# Side-chain edits to a minibinder against a columbine lipid-transfer protein

This site asks a binder to cover nonpolar side chains while also satisfying exposed backbone groups and a nearby carboxylate. Covering a polar group displaces its water, a cost that a well-placed partner must repay. The target was a non-specific lipid-transfer protein from Aquilegia coerulea, and the binder was a helical miniprotein of 74 residues. All structures and binding outcomes described here were computed, not measured.

Target sequence: MICVFLVLLAMVQVTQADEAYTCLDIQNYMLACTAFMIGDVPRPSLICCDNLKQVRDWGVTTKDKRETCNCLKLAISTYQHIIDERLASMLGMCEVTLSFSLSKNMDCNSIS

Starting binder: MTPAEEVRDEIREFLRDNQDMFEAVINLAAAFKVNEELAERALDQFLEYLEEEGNEEIAELVREYFRLVKEELQ

The two are predicted to dock like this:
Amino acid sequence: MICVFLVLLAMVQVTQADEAYTCLDIQNYMLACTAFMIGDVPRPSLICCDNLKQVRDWGVTTKDKRETCNCLKLAISTYQHIIDERLASMLGMCEVTLSFSLSKNMDCNSIS
Amino acid sequence: MTPAEEVRDEIREFLRDNQDMFEAVINLAAAFKVNEELAERALDQFLEYLEEEGNEEIAELVREYFRLVKEELQ
Repeated sequence: MICVFLVLLAMVQVTQADEAYTCLDIQNYMLACTAFMIGDVPRPSLICCDNLKQVRDWGVTTKDKRETCNCLKLAISTYQHIIDERLASMLGMCEVTLSFSLSKNMDCNSIS
Repeated sequence: MTPAEEVRDEIREFLRDNQDMFEAVINLAAAFKVNEELAERALDQFLEYLEEEGNEEIAELVREYFRLVKEELQ
């Protein structure tokens, strides 16, 4: 079994011992979705969608959900060439429900 | 076709029976357009994995592909 994404998970856990821990995990998970978000492929990959399901499952408390939202917002804000329509549709195409919509202007404080 | 696209097509043929791995290569190439620092770390780990599994031929193709990808982004 190999995915660049599984290897990324292992690297992020090592980096977590030394640095900002949860946001790096989320940034690495979102790399699996980049080809779709910038328009290089017509649909999110299975791995992209599976990673979004794992991100959904990390948020148990309201605090966790807001932290997840803020880390996604930060990641999206640093990513170049993201197509807004694709970002907005990605969760629906993967059949993933989060407490918030994905956008460059997500309001993470509104999450309950 | 660009030199990077020619190598990508060789990788696609090598990986024709491993669609998930080819999709990982495609998303990693996109990642260099999105966040180069994260993409570099992901590439290093991917190459280490390929080499640990004894997949030297594909590791060499992947290494060459991403050298060309980075060159074309300059």

In the starting model, binder helix 2 made most of the contacts. Its N27 hydrogen-bonded to the target backbone, A30 lay against a target helix, K33 paired with target D40, and V34 met target Y79 and Q80. The following loop and helix 3 extended the interface. Each round edited the best design so far, called the reference, and was compared with it.

## 1. L28Q/R41Y

Binder L28, in helix 2, had no consistent target contact, and R41, in helix 3, only grazed target L24. Changing them to glutamine and tyrosine was strongly disfavored by the calculation. The variant could not be placed reliably on the target, and the sparse original contacts did not explain why.

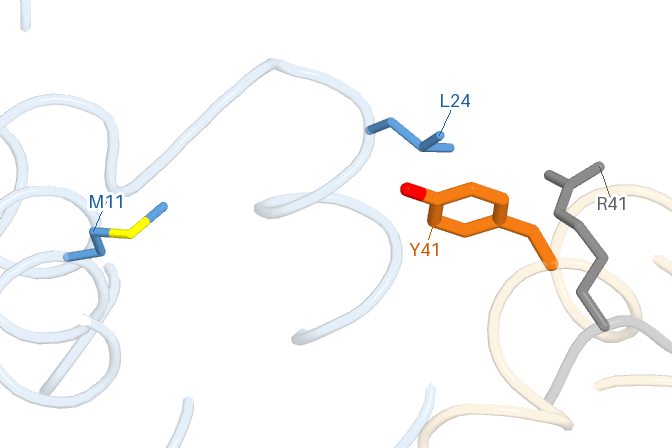
R41Y is shown with target M11 and L24, with the old side chain in gray, the new one in orange and target residues in blue. Only one of the repeated predictions is pictured each time, with dashes for its possible hydrogen bonds; the text counts only contacts that most of the models share.

## 2. N35V/A42L

Valine replaced binder N35, a loop residue resting on target Y79, and leucine replaced A42, which met target L8 from helix 3. The pair gave a large predicted loss, with no dependable binding geometry. Leucine may have crowded the space that alanine occupied, or valine may have suited the loop poorly.

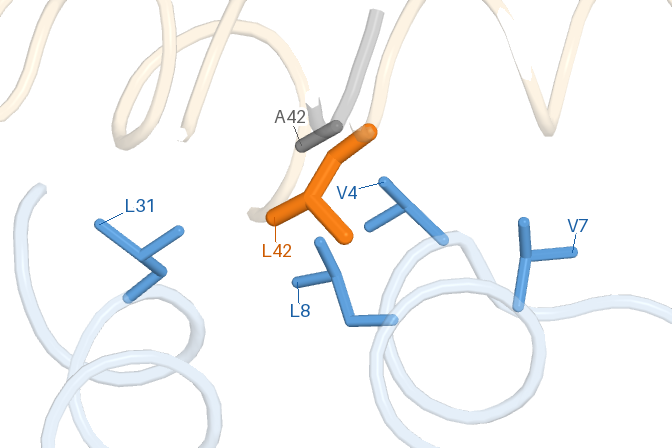
A42L is overlaid on the reference pose beside target V4, V7, L8 and L31.

## 3. E23D

Binder E23, in helix 2, lightly brushed target S45 and L46. Shortening it to aspartate was predicted to stabilize the complex greatly, and the variant became the reference. D23 settled against target S45, while binder N27 gained packing on target A35. Because the charge was unchanged, the benefit probably came from fit: removing one methylene may have let this stretch of helix seat more closely.

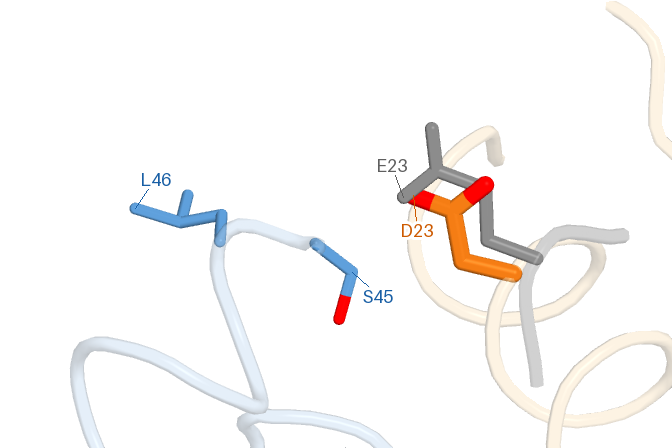
E23D is shown beside target S45 and L46.

## 4. N27D/Y49R

Binder N27 hydrogen-bonded to the backbone of target A32, T34 and A35, whereas Y49, in helix 3, had no regular partner. With aspartate and arginine in their places, the variant scored far below the reference.

D27 still touched target A32 but exchanged the backbone bonds for one to target S45. The binder shifted, its Q45 reaching target V12 and its V34 losing a backbone bond to target Q80. Aspartate lacks the amide that donates hydrogen bonds to carbonyls, a plausible cause, although Y49R could have contributed.

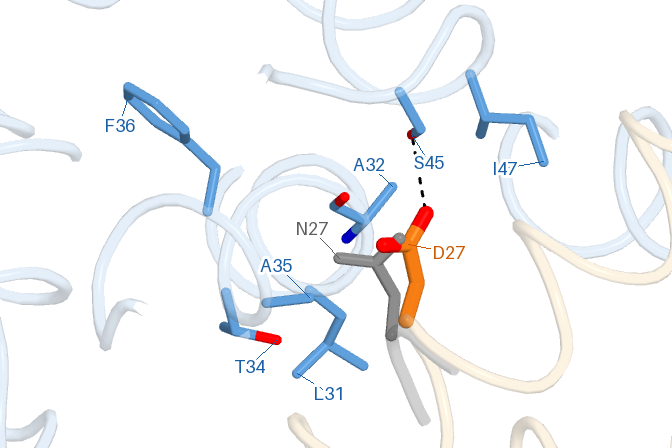
N27D is shown with target residues including A32, T34, A35 and S45.

## 5. L38K

Lysine replaced binder L38, which lay against target Q27 and L31 from helix 3. Predicted binding was essentially unchanged, and the edit was not retained. In a shifted pose, K38 kept the contact with target L31, binder V34 reached target I82, and binder N35 left target Y79. Lysine's methylene chain may have supplied part of leucine's nonpolar surface.

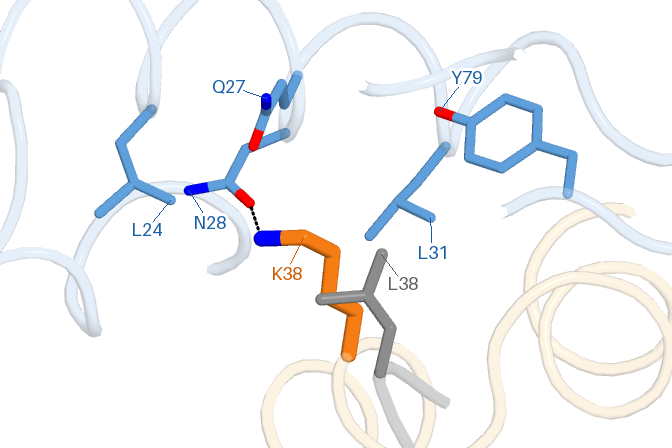
L38K is shown among target L24, Q27, N28, L31 and Y79.

## 6. N35I

Binder N35, in contact with target Y79, became isoleucine. This edit alone made a much poorer predicted binder, for which no reliable pose emerged. The loop may need a compact polar residue, since asparagine adopts backbone conformations that are difficult for β-branched side chains. The same reasoning would fit the valine in round 2.

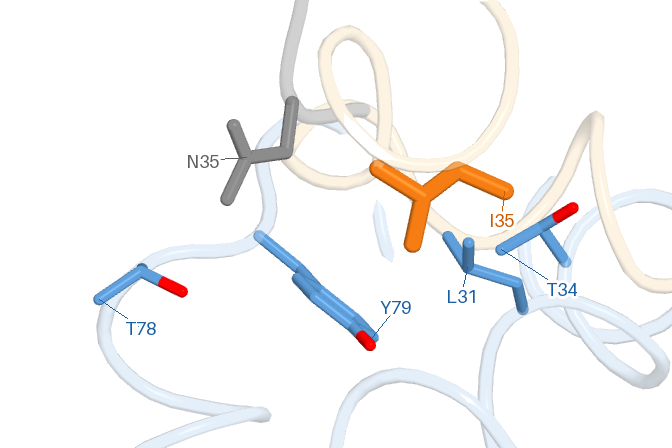
N35I is overlaid on the reference pose near target L31, T34, T78 and Y79.

## 7. L28Y/Y49F

Binder L28 became tyrosine and Y49 became phenylalanine; neither original residue touched the target consistently. The calculation strongly disfavored the combination. The replacements made no lasting contacts either, so the interface offered no explanation for the loss.

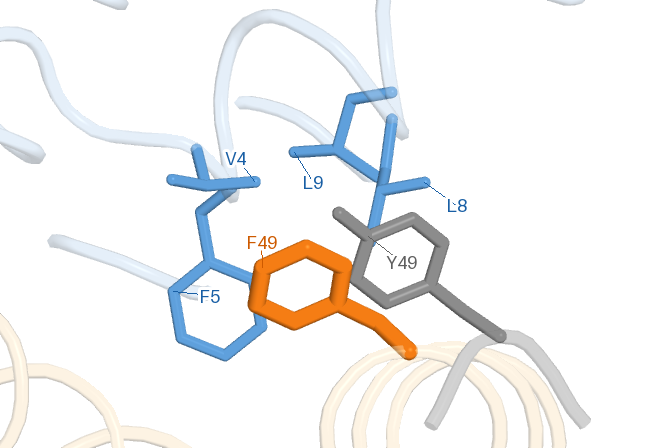
Y49F is shown with target V4, F5, L8 and L9.

## 8. D23Q/N27Y

Glutamine replaced binder D23, next to target S45, and tyrosine replaced N27, the partner of the target backbone at A32, T34 and A35. These edits were predicted to destabilize the complex severely, and the binder's position became uncertain. A bulky ring probably could not reproduce asparagine's close hydrogen bonds, while lengthening residue 23 may have undone the gain of round 3.

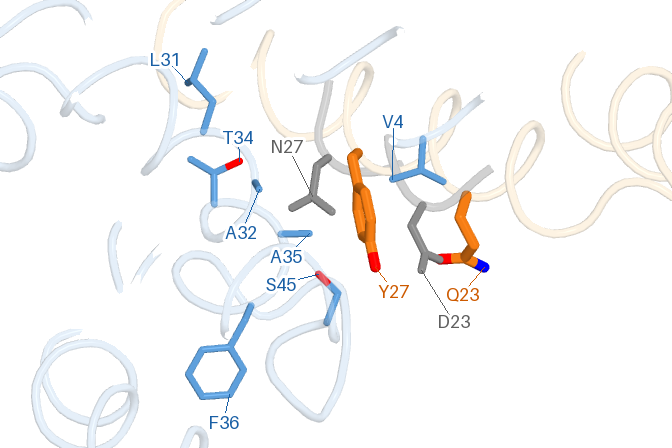
D23Q and N27Y are shown with target residues including A32, T34, A35 and S45.

## 9. N27Y/Y49I

Tyrosine again replaced the backbone-binding N27 of the binder, now alongside isoleucine at the unengaged Y49. The predicted loss was large, and no convincing pose was found. Keeping binder D23 was thus insufficient in this pairing. Suspicion fell on the loss of the N27 amide, although that position was never edited alone.

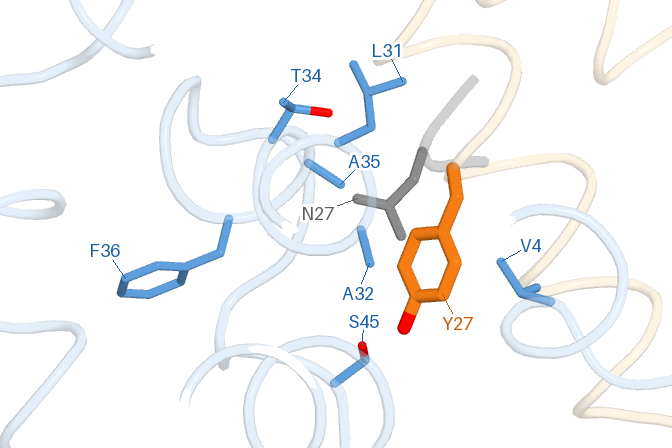
N27Y is shown near target residues including L31, A32, T34, A35 and F36.

## 10. Q45R/F66M

Binder Q45, in helix 3, made glancing contact with target V4 and F5, while F66, in helix 4, had no persistent target partner. The variant carrying arginine and methionine scored above the reference and replaced it.

R45 hydrogen-bonded to the backbone of target M11. Elsewhere, binder V34 gained packing on target I82 and binder N35 lost its contact with target Y79. Arginine's long reach and hydrogen-bond donors suit a backbone carbonyl and may explain the gain, but its effect was not separated from that of F66M.

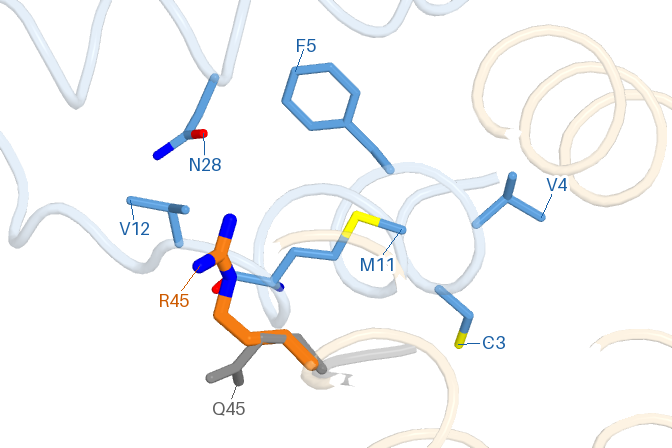
Q45R is shown with target residues including V4, F5, M11 and V12.

## 11. A31G/V34A

Two side chains in binder helix 2 were trimmed. A31 had bonded through its backbone to target T34; V34 had contacted target T34, Y79 and I82 and shared a backbone hydrogen bond with target Q80. The calculation favored the pair, and both edits were carried forward.

G31 only skimmed target L31 and T34, while A34 kept the Y79 contact and the Q80 bond. Binder N35 regained target Y79 and bonded to the backbone of target T78, and binder L38 also reached Y79, although the backbone of binder N27 lost its bond to target T34. Less bulk may have let the loop approach more closely; neither edit could be credited alone.

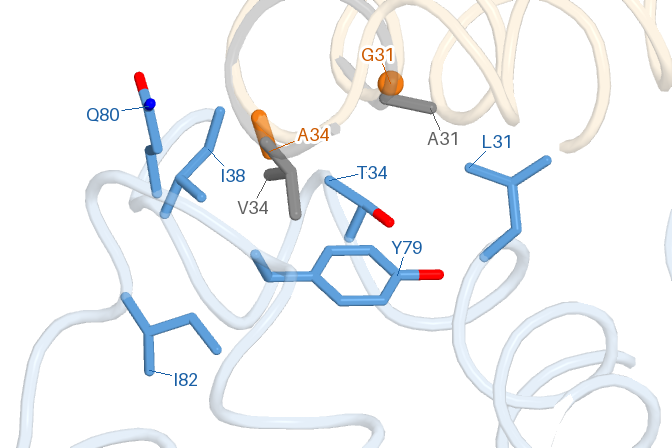
A31G and V34A are shown with target L31, T34, I38, Y79, Q80 and I82.

## 12. Y49E

Binder Y49, which in the new reference rested on target L6 and V7, became glutamate. The variant scored about level with the reference, which was kept. E49 found no stable partner, suggesting that the tyrosine's packing contributed little to predicted binding.

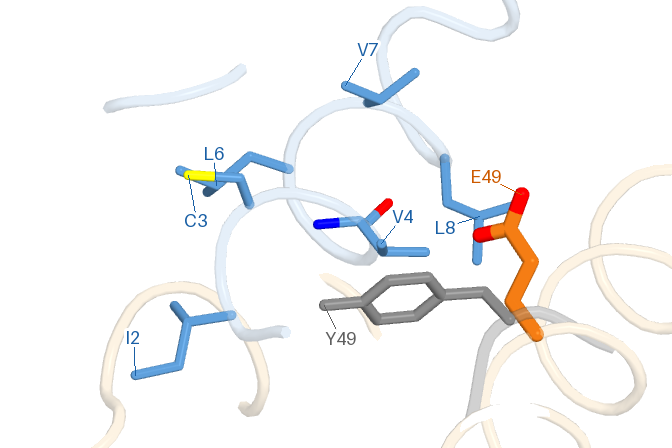
Y49E is shown with target residues including V4, L6, V7 and L8.

## 13. K33E/L38E

Glutamate was placed at two binder positions. K33 had lain against target I38 and formed a salt bridge with target D40, and L38 had contacted target Q27, N28, L31 and Y79. The result was a far poorer predicted binder with no well-defined pose. Charge reversal probably set E33 against the D40 carboxylate. Position 38 had earlier tolerated lysine, but glutamate offers less hydrocarbon and the opposite charge, so it may have added to the penalty.

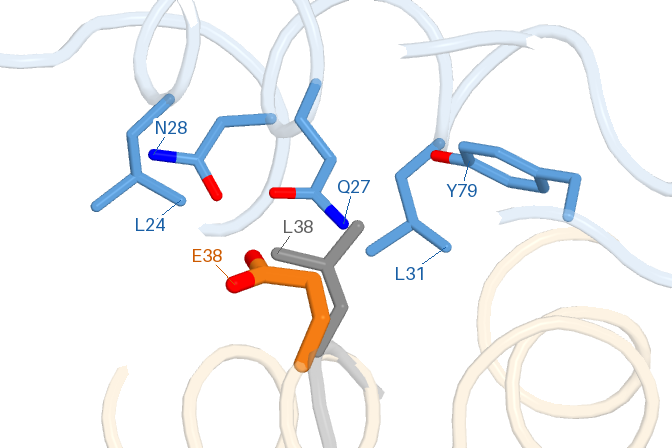
L38E is overlaid on the reference pose among target L24, Q27, N28, L31 and Y79.

## 14. A34K/F46L

Lysine replaced binder A34, beside target Y79 and Q80, and leucine replaced F46, which covered target V7 and A10 from helix 3. A large predicted loss followed, leaving the bound arrangement unresolved. Position 34 had accommodated valine and alanine but may have lacked room for a long, charged chain. Removing the aromatic ring could also have loosened the packing of helix 3.

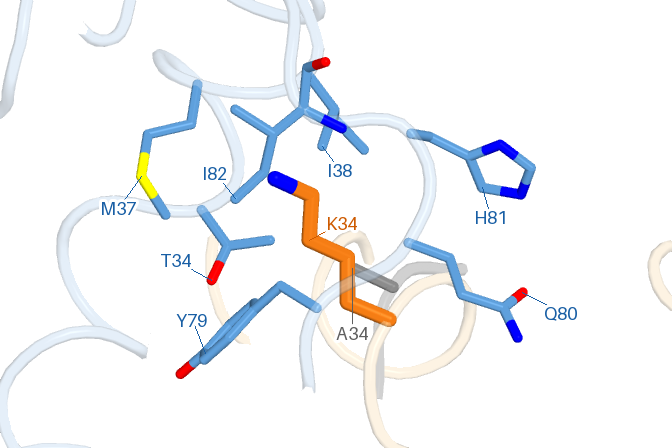
A34K is overlaid on the reference pose near target residues including T34, Y79, Q80 and I82.

## 15. I26V/N55D

Binder I26, in helix 2, marginally contacted target A35 and V41, and loop residue N55 had no sustained target contact. Changing them to valine and aspartate was neutral in the calculation, and neither edit was kept. V26 brushed the same two residues, consistent with a peripheral position that tolerates a conservative change.

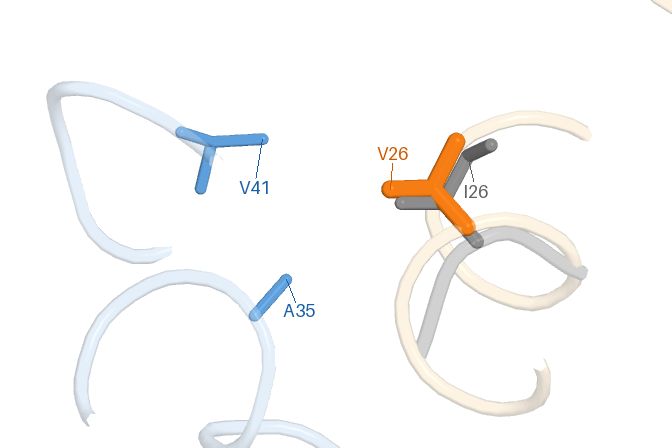
I26V is shown beside target A35 and V41.

## 16. A30M/F46M

Methionine replaced both binder A30, nestled against target T34, A35 and I38, and binder F46, which lay on target V7 and A10. The variant scored far below the reference and could not be positioned with confidence. The space around A30 was probably too tight for methionine. However, this round shared the loss of F46 with round 14, so the missing ring was also a possible cause.

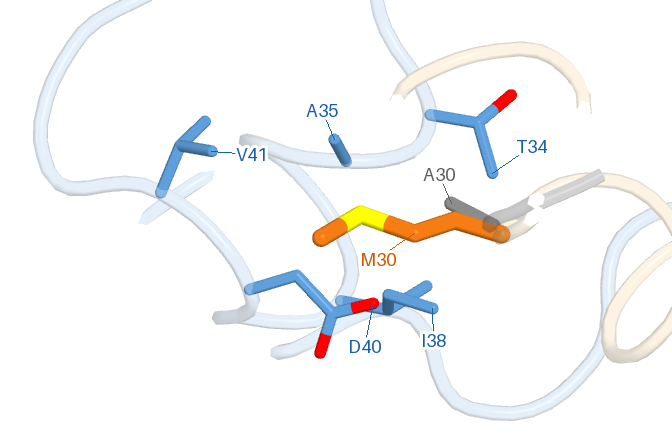
A30M is overlaid on the reference pose with target T34, A35, I38, D40 and V41.

## 17. K33F/N35L

Binder K33, the salt-bridge partner of target D40, became phenylalanine. Binder N35, which hydrogen-bonded to both backbone and side chain of target T78 and leaned on target Y79, became leucine. The edits were predicted to destabilize the complex greatly, and no trustworthy pose remained. Neither new side chain can make those polar interactions, and added hydrophobic surface apparently did not compensate.

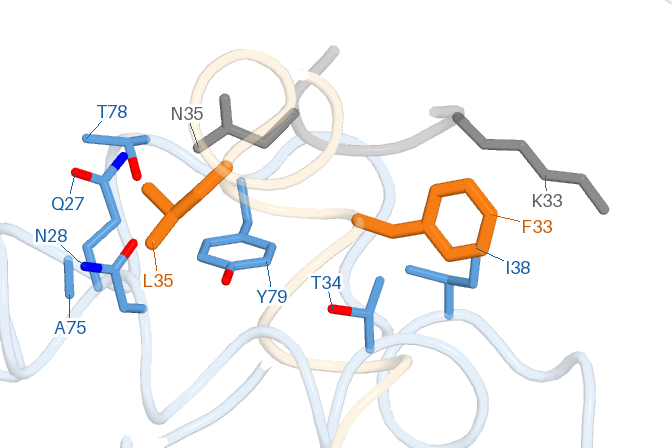
K33F and N35L are overlaid on the reference pose near target residues including T34, I38, T78 and Y79.

## 18. L28K/N35H

Lysine replaced binder L28, by now in contact with target M11, and histidine replaced N35, beside target T78 and Y79. The calculation strongly disfavored this variant and gave it no clear placement. Histidine is polar, but its ring may not fit where asparagine's amide did. A charge next to the target's nonpolar M11 could also have been costly.

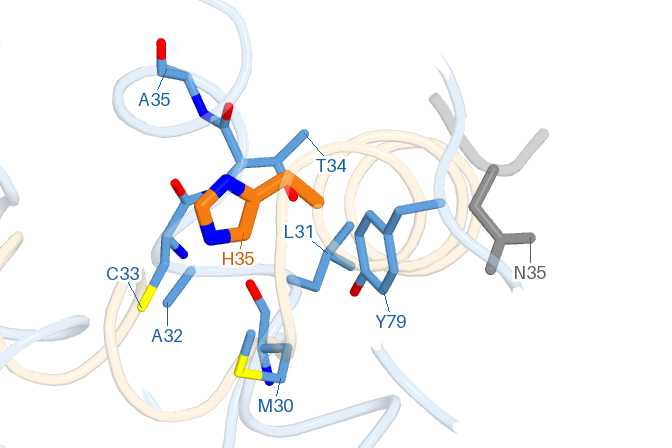
N35H is overlaid on the reference pose near target residues including L31, T34 and Y79.

## The resulting design and the target's preferences

The best design was the reference established in round 11. It carried E23D/A31G/V34A/Q45R/F66M, had a confidently modelled interface, and was a far better predicted binder than the start.

Final binder: MTPAEEVRDEIREFLRDNQDMFDAVINLAAGFKANEELAERALDRFLEYLEEEGNEEIAELVREYMRLVKEELQ

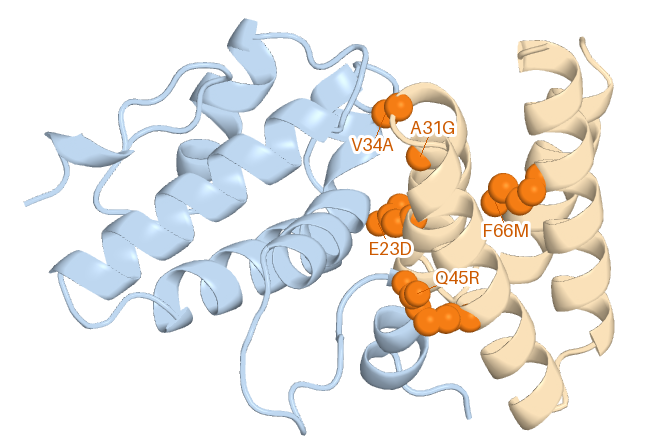
The whole final complex is shown with the target in pale blue, the binder in pale orange and side chains that differ from the start as orange spheres.

The predictions favored a close-fitting helix 2 with short side chains: aspartate at binder position 23 against target S45, alanine at 30 against target T34, A35 and I38, and glycine with alanine at 31 and 34. They also favored keeping specific polar partners, namely binder N27 for the target backbone at A32, T34 and A35, binder K33 for target D40, and binder N35 for target T78 and Y79. Only the preferences at 23 and 35 were isolated by single edits.

Nonpolar packing completed the modelled interface, with binder M21, L28 and F46 covering the target's V7, A10 and M11, and binder L38 meeting target L31 and Y79. Binder R45, favored together with M66, supplied a long hydrogen-bond donor that in the final model reached the backbone of target A10. There was some latitude for lysine at binder position 38, glutamate at 49 and valine at 26.

On the binder, the predictions argued against replacing either asparagine at 27 or 35 and, on the evidence of paired edits, against removing the positive charge at 33, placing long side chains at 30 or 34, or giving up L28 or F46. Overall, they favored small residues where the helices meet closely, with amides and basic groups placed to satisfy the target's polar atoms.